The chemical problem at this site is to cover a mixed surface, where aromatic and aliphatic side chains lie among arginines and carboxylates on strands and their connecting loops. A binder has to shield the greasy parts without stranding charged groups away from water or a partner. The target is an exo-beta-D-glucosaminidase Ig-fold domain-containing protein from Actinoplanes consettensis, possibly just one domain of it. All structures here are models, so every effect on binding is computed rather than measured.

Target sequence: MPRTRLTVSFDASSVATVTNRGSVVAPLVRLALRDGKGNRVLPATYDDNYFWLLPDESRKVAFTWPKRLGRPRGLTVTAEAYNS

Starting minibinder, 94 residues: GIYELSDKEEIIFMFNLLKKFVEKGFDDSQYDSKEEIKKAFKSINFQPEDFIDPKTGKPLPLNKKEIDEHIEEFLDTKSPSSLKRSIRLMKAAL

The two are predicted to dock like this:
């Protein structure tokens, strides 16, 4: 399967926007909330995950994490698909 | 306990799960509820050989019980419409 490229933008509003920048479908796009060391933040919830993105399609995904963690420094969102 | 899949291994698992479902002739249009879709997935006898990691050429390190548990988890996390869209797009990709 040909590779594609995803981009993720994440603002301070707990919403990520993931975009398929390639010319082929991105199967099963997985978003993961990560701390400043790159470790997954668990537990976390996502409005959707493991979804498909058509070429040039974008998706906004709201996510949550335990409030006892506050707002960790270096919080990021990564995206990966079957062919990315 | 259940073998924990890496991030990429989970994606590989779900891709091959959907692929075999579609290759067996199942279709999103035949079902109106998540329970009907779950029954269709359960009617397939998934085996470790169905979940080959393309990097290694070998099955993911899961036994039959772990496979069944990962299938249930995937199906439980997706809404019916999200699951049907995944099936439809897998069919179009094949």
């Amino acid at each position: 399967m040909p590779r594609t490229r995803l981009t993720v933008s994440f603002d301070a509003s707990s919403v990520a926007t993931v975009t398929n920048r390639g010319s082929v479908v991105a199967p099963l796009v997985r978003l993961a909330l990560r701390d400043g060391k790159g470790n997954r933040v668990l537990p976390a919830t996502y409005d959707d995950n493991y979804f498909w993105l058509l070429p040039d399609e974008s998706r906004k995904v709201a996510f949550t994490w335990p409030k006892r963690l506050g707002r960790p420094r270096g919080l990021t969102v990564t995206a990966e698909a079957y062919n990315s | 306990g259940i073998y924990e899949l890496s991030d990429k291994e989970e994606i590989i698992f779900m891709f091959n799960l959907l692929k075999k479902f579609v290759e067996k002739g199942f279709d999103d249009s035949q079902y109106d509820s998540k329970e009907e879709i779950k029954k269709a997935f359960k009617s397939i006898n998934f085996q470790p050989e169905d979940f080959i990691d393309p990097k290694t050429g070998k099955p993911l390190p899961l036994n039959k019980k772990e496979i069944d548990e990962h299938i249930e988890e995937f199906l439980d996390t997706k809404s019916p419409s999200s699951l049907k869209r995944s099936i439809r797009l897998m069919k179009a990709a094949l």

The binder meets the target mainly through helices 1 and 4 and the loop before helix 4. Each step is compared with the parent sequence, meaning the best design so far.

## Step 1: F15H

Binder Phe15, in helix 1, rests against target Met1, Pro27, Leu28 and Tyr82. Changing it to histidine brings a large predicted loss. His15 keeps only Leu28 and Tyr82, and binder Leu18 also loses target Leu28, despite new contacts elsewhere. A smaller, more polar ring probably covers this hydrophobic patch poorly.

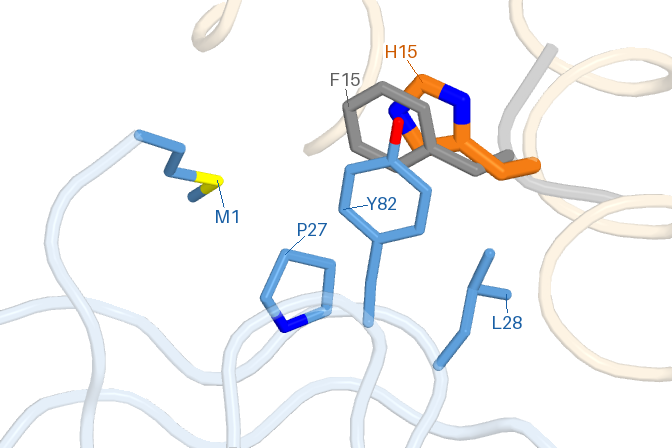
F15H beside target Met1, Pro27, Leu28 and Tyr82, with the old side chain gray, the new one orange and target residues blue. Dashes in these pictures mark polar contacts in a single prediction; a bond that most other predictions lack is treated as absent in the text.

## Step 2: K8R

Binder Lys8, in helix 1, forms a salt bridge with target Glu80 and hydrogen bonds to the backbone of target Ala81 and Tyr82. Arginine here is predicted to be harmless, with no clear benefit. It preserves these polar interactions and leans on Tyr82, so either long cation seems adequate. The parent sequence keeps lysine.

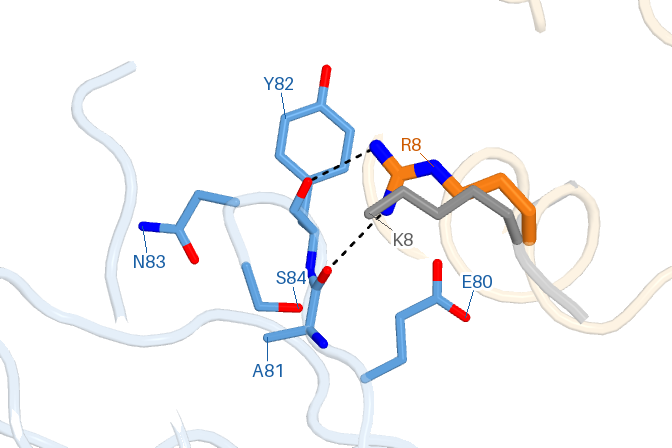
K8R with target Glu80, Ala81 and Tyr82.

## Step 3: F15I

Isoleucine replaces the binder's Phe15 ring, which spans target Met1, Pro27, Leu28 and Tyr82. The design is far less likely to bind, by the model. No reliable placement emerges, so there are no new contacts to interpret. Hydrophobicity alone appears insufficient, and the broad, flat shape of phenylalanine may matter too.

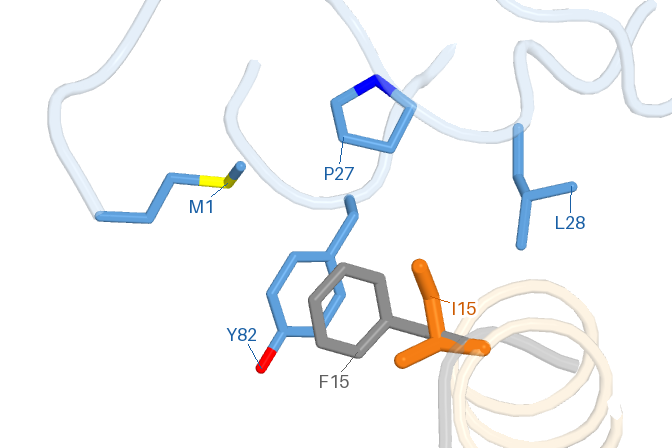
F15I with target Met1, Pro27, Leu28 and Tyr82.

## Step 4: M90R

Binder Met90, in helix 4, lies against target Trp52 and is changed to arginine. This variant underperforms in silico by a wide margin. Arg90 still touches the indole, while binder Lys8 loses its bond to the target Tyr82 backbone. The contacts explain little, though partly burying a charge could be costly.

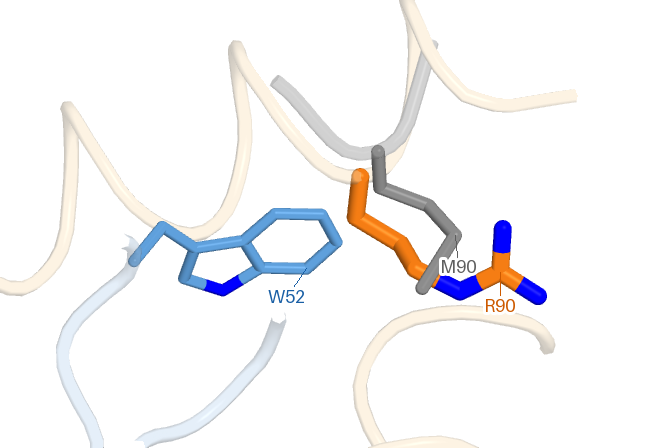
M90R beside target Trp52.

## Step 5: S82T

Binder Ser82, in helix 4, only grazes target Asp48. Threonine in its place is expected to reduce affinity. Thr82 has no consistent partner, and binder Lys78 loses its salt bridge to target Asp48 and its bonds to the Asn49 and Tyr50 backbone. Binder Arg85 also ends up near the like charge of target Arg59. Branching close to the backbone may disturb the helix and the preceding loop.

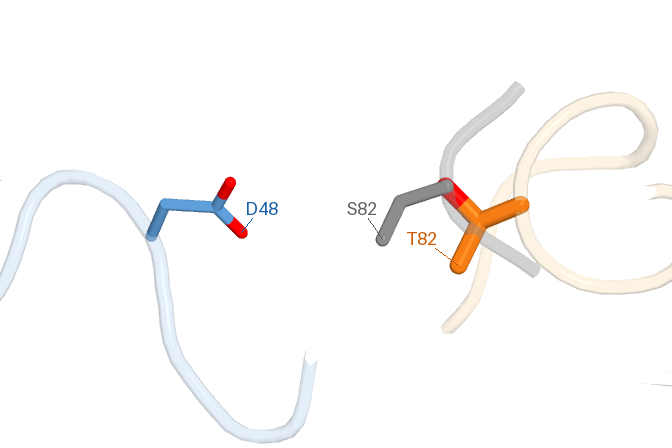
S82T near target Asp48.

## Step 6: D7T

Binder Asp7, in helix 1, forms salt bridges with target Arg30, Arg34 and Arg40. Changing it to threonine leaves predicted binding about the same, and the parent sequence stands. Thr7 touches target Arg30 and Glu80 but makes no salt bridges. Aspartate's ion pairs may be worth little more than the water they displace.

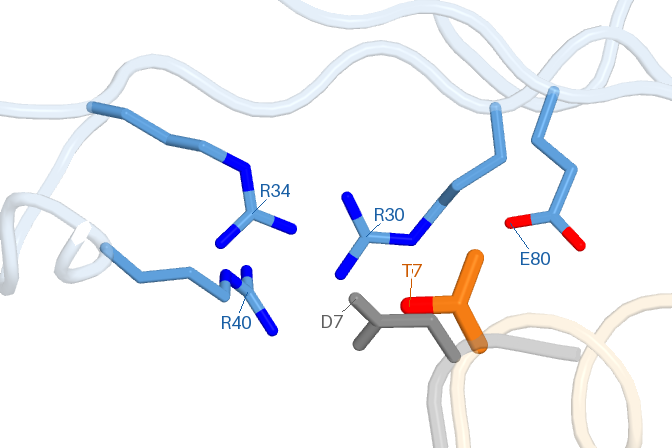
D7T with target Arg30, Arg34, Arg40 and Glu80.

## Step 7: D7W

Tryptophan replaces binder Asp7 opposite the same target arginines. The predicted loss is large. Trp7 contacts target Arg30 and Glu80, while binder Lys8 loses its bond to the target Tyr82 backbone and binder Ile11 loses target Ala81. Since threonine gives up the charge harmlessly, the likelier problem is bulk that unsettles helix 1.

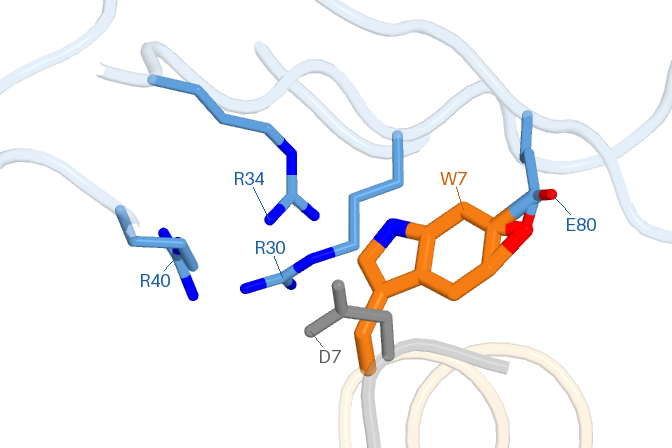
D7W with target Arg30, Arg34, Arg40 and Glu80.

## Step 8: S82Q

Binder Ser82, at the fringe of target Asp48, becomes glutamine. The change is predicted to be neutral and is not kept. Gln82 hydrogen bonds to Asp48, and binder Lys78 gains contact with target Tyr50, without a net benefit. Tolerance of this longer side chain suggests that threonine's trouble comes from branching rather than size.

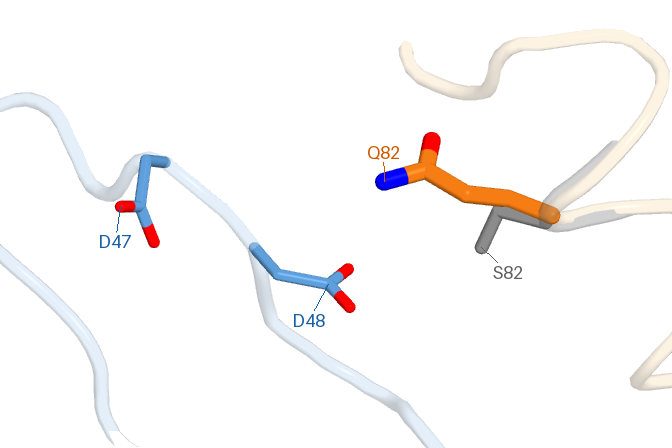
S82Q near target Asp47 and Asp48.

## Step 9: I11V

Binder Ile11, in helix 1, nestles among target Arg30, Glu80, Ala81 and Tyr82. Shortening it to valine is predicted to be harmful. Val11 keeps Arg30 and Tyr82 and picks up target Tyr50, but no longer reaches Glu80 or Ala81. Even one missing carbon seems to leave this space underfilled.

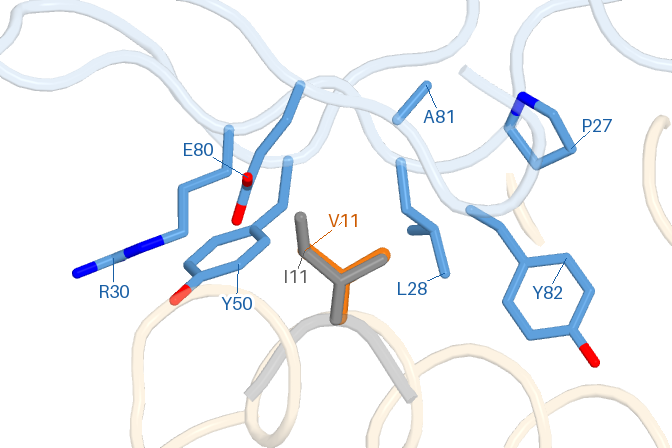
I11V among target Arg30, Tyr50, Glu80, Ala81 and Tyr82.

## Step 10: I11S

Serine takes the place of binder Ile11 against target Arg30, Glu80, Ala81 and Tyr82. The variant underperforms in silico. Ser11 makes only glancing contacts, and binder Lys8 loses both its salt bridge to target Glu80 and its bonds to the target backbone. Isoleucine probably supports those neighboring polar interactions as well as burying surface itself.

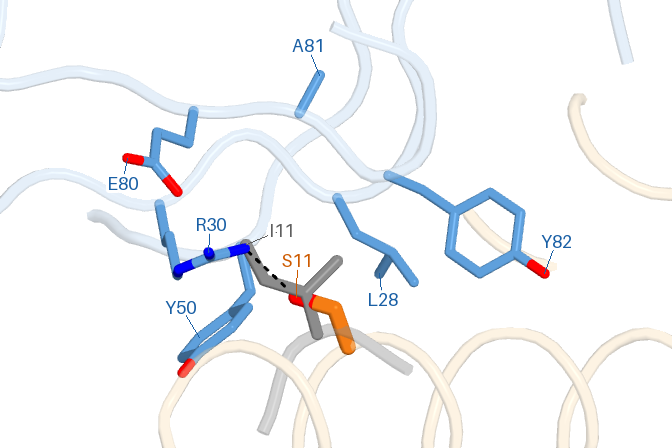
I11S among target Leu28, Arg30, Tyr50 and Tyr82.

## Step 11: D7E

Binder Asp7, paired with target Arg30, Arg34 and Arg40, is lengthened to glutamate. This is expected to enhance affinity, and D7E enters the parent sequence. Glu7 keeps salt bridges to Arg30 and Arg34, lies against Arg40 and adds a hydrogen bond between its backbone and Arg30. The extra reach may allow a better fit, enough to offset the nearby negative charge of target Glu80.

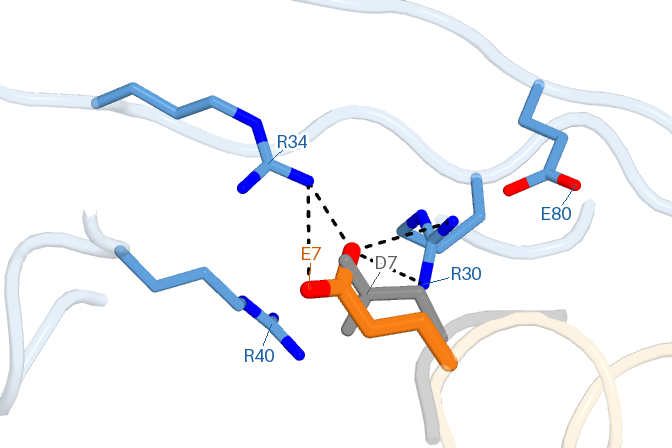
D7E with target Arg30, Arg34, Arg40 and Glu80.

## Step 12: E7Y and I11K

Binder Glu7, which pairs with target Arg30 and Arg34, becomes tyrosine. Binder Ile11, now touching target Arg30, Tyr50, Glu80, Ala81 and Tyr82, becomes lysine. Together they produce a large predicted loss, and the model cannot settle on a bound arrangement. Bulk at position 7 and a buried cation near Arg30 are both plausible causes, but this step cannot separate them.

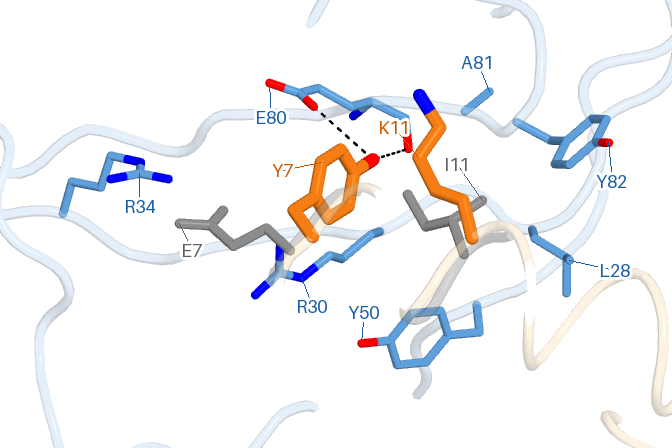
E7Y and I11K with target Arg30, Arg34, Tyr50, Glu80 and Tyr82.

## Step 13: I11W

Binder Ile11, surrounded by target Arg30, Tyr50, Glu80, Ala81 and Tyr82, is enlarged to tryptophan. By the model, this design is less likely to bind. Trp11 keeps all those neighbors and hydrogen bonds to the target Leu28 backbone, and further contacts appear elsewhere. However, binder Lys8 loses its salt bridge and its bonds to the target backbone. The indole probably takes up room that this polar network needs.

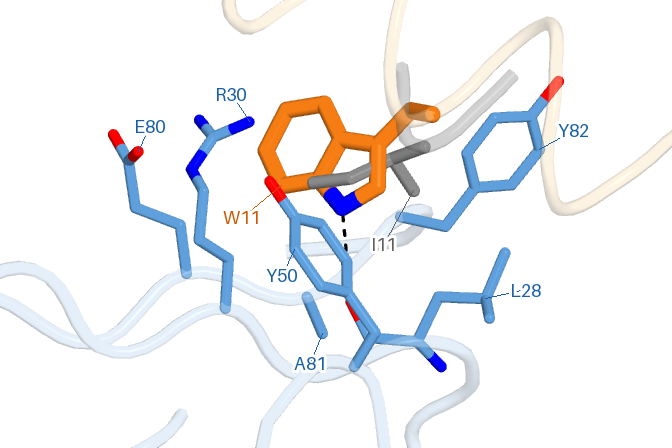
I11W among target Leu28, Arg30, Tyr50, Glu80, Ala81 and Tyr82.

## Step 14: T77Q and A93L

Binder Thr77, in helix 3, has no lasting target contact and becomes glutamine. Binder Ala93, in helix 4, just brushes target Trp52 and becomes leucine. The pair outperforms the parent sequence in silico, and both changes are carried forward. Gln77 reaches target Tyr50, Leu93 covers target Met1 and Trp52, and binder Ser82 gains a hydrogen bond to target Asp48. Extra burial around the aromatic rings is a likely reason, though neither change can be credited alone.

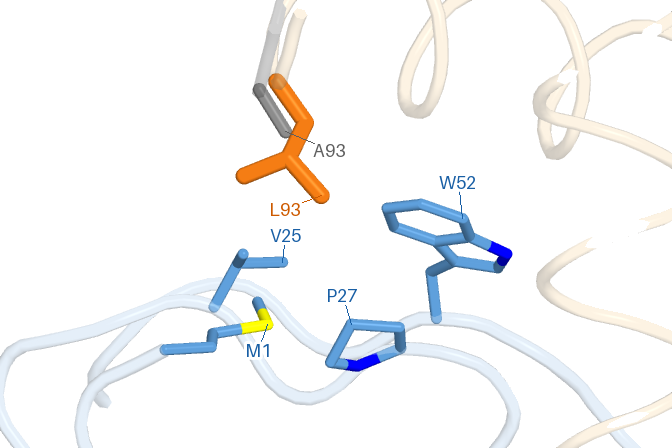
A93L with target Met1, Val25, Pro27 and Trp52.

## Step 15: F15H

In the updated parent sequence, binder Phe15 touches target Pro27, Leu28 and Tyr82, and it is again changed to histidine. The change is predicted to be harmful, though less severely than in step 1. His15 misses Pro27, and binder Gln77 loses target Tyr50. The added contacts elsewhere may cushion a ring that still suits the patch poorly.

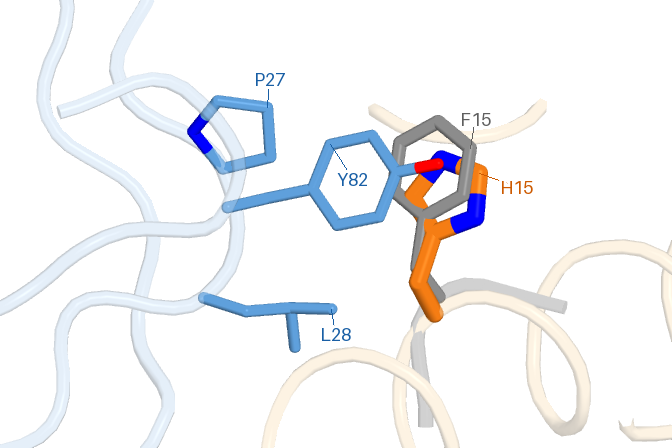
F15H with target Pro27, Leu28 and Tyr82.

## Step 16: F26Y

Binder Phe26 sits in a loop and has no regular target partner. Tyrosine there gives neither a predicted gain nor a loss, so phenylalanine stays. Tyr26 does not engage the target either, which presumably leaves its hydroxyl irrelevant to the interface.

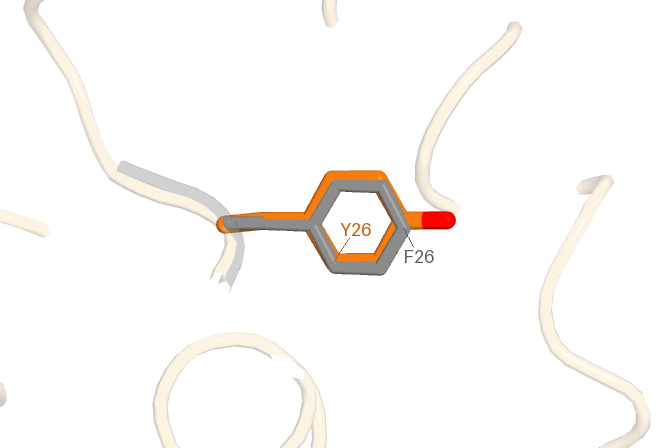
F26Y, with no target residue close enough to be drawn.

## Step 17: E7D

Binder Glu7, with salt bridges to target Arg30 and Arg34 and a hydrogen bond from its backbone to Arg30, reverts to aspartate. The reversal is expected to reduce affinity, so glutamate stays. Asp7 adds a salt bridge to target Arg40 but lacks the backbone bond. How the residue sits against Arg30 may matter more than how many arginines it pairs with.

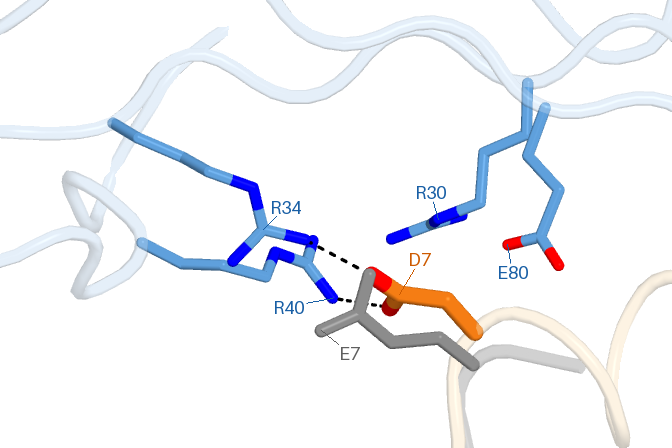
E7D with target Arg30, Arg34, Arg40 and Glu80.

## Step 18: K78M

Binder Lys78, in the loop before helix 4, forms a salt bridge with target Asp48 and hydrogen bonds to the backbone of target Asn49 and Tyr50. Methionine here gives a predicted gain and joins the parent sequence. Met78 and binder Phe74 now lie against Tyr50, although binder Ile11 loses that contact. The backbones of binder Gln77 and Ser79 form hydrogen bonds with the target Asn49 backbone and with Asp48, respectively. The loop apparently covers the ring while finding other ways to satisfy the polar groups.

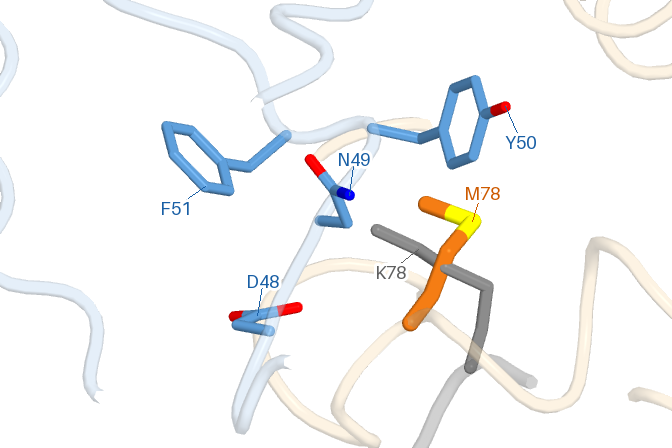
K78M with target Asp48, Asn49, Tyr50 and Phe51.

## Step 19: E7D

With Met78 in place, binder Glu7 pairs with target Arg30 and Arg34 and rests against Arg40. Shortening it to aspartate is predicted to be harmless, and the parent sequence is unchanged. Asp7 forms salt bridges with Arg34 and Arg40, and this time it keeps the hydrogen bond between its backbone and Arg30. That bond may explain the difference from step 17, and glutamate's advantage appears to depend on the rest of the design.

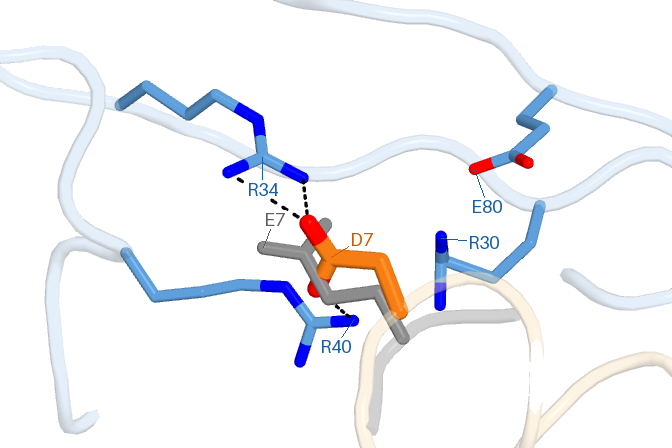
E7D with target Arg30, Arg34, Arg40 and Glu80.

## What the predictions favor

The best design combines D7E, T77Q, K78M and A93L. It far outperforms the starting binder in silico, and its interface is modeled with confidence.

Final sequence: GIYELSEKEEIIFMFNLLKKFVEKGFDDSQYDSKEEIKKAFKSINFQPEDFIDPKTGKPLPLNKKEIDEHIEEFLDQMSPSSLKRSIRLMKALL

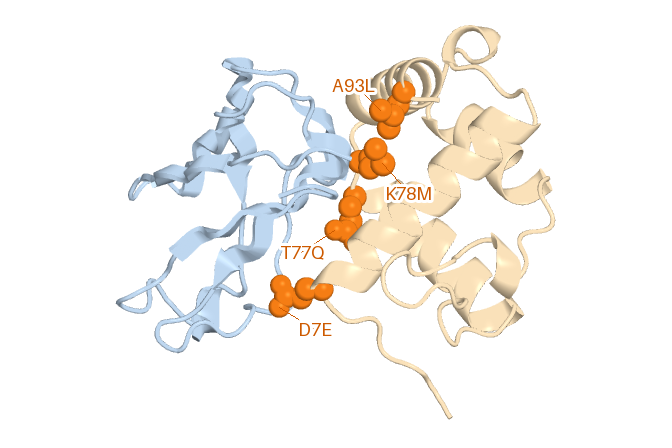
The final complex, with the target pale blue, the binder pale orange and side chains that differ from the start shown as orange spheres.

On binder helix 1, the predictions favor closely fitted hydrophobic side chains. Phe15 covers target Met1, Pro27, Leu28 and Tyr82, and Ile11 fills the space beside target Arg30 and Ala81. Binder Met14 and Leu18 also cover target Leu28, though neither is varied. Around this core, binder position 8 suits lysine or arginine facing target Glu80, and position 7 suits an acid facing the target arginines, with glutamate matching or beating aspartate.

Across the rest of the site, the predictions favor covering the target's aromatic rings. Binder Phe74, Gln77 and Met78 gather around target Tyr50, while binder Leu89, Met90 and Leu93 shelter target Trp52. An unbranched polar residue at binder position 82 suits target Asp48, and binder Arg85, also untested, pairs with target Glu57.

The changes to avoid, by the model, are histidine or isoleucine at binder position 15, shrinking or enlarging Ile11, a bulky ring at 7, threonine at 82 and arginine at 90. The predictions favor a snug fit with nearby polar groups satisfied, even when that costs a salt bridge.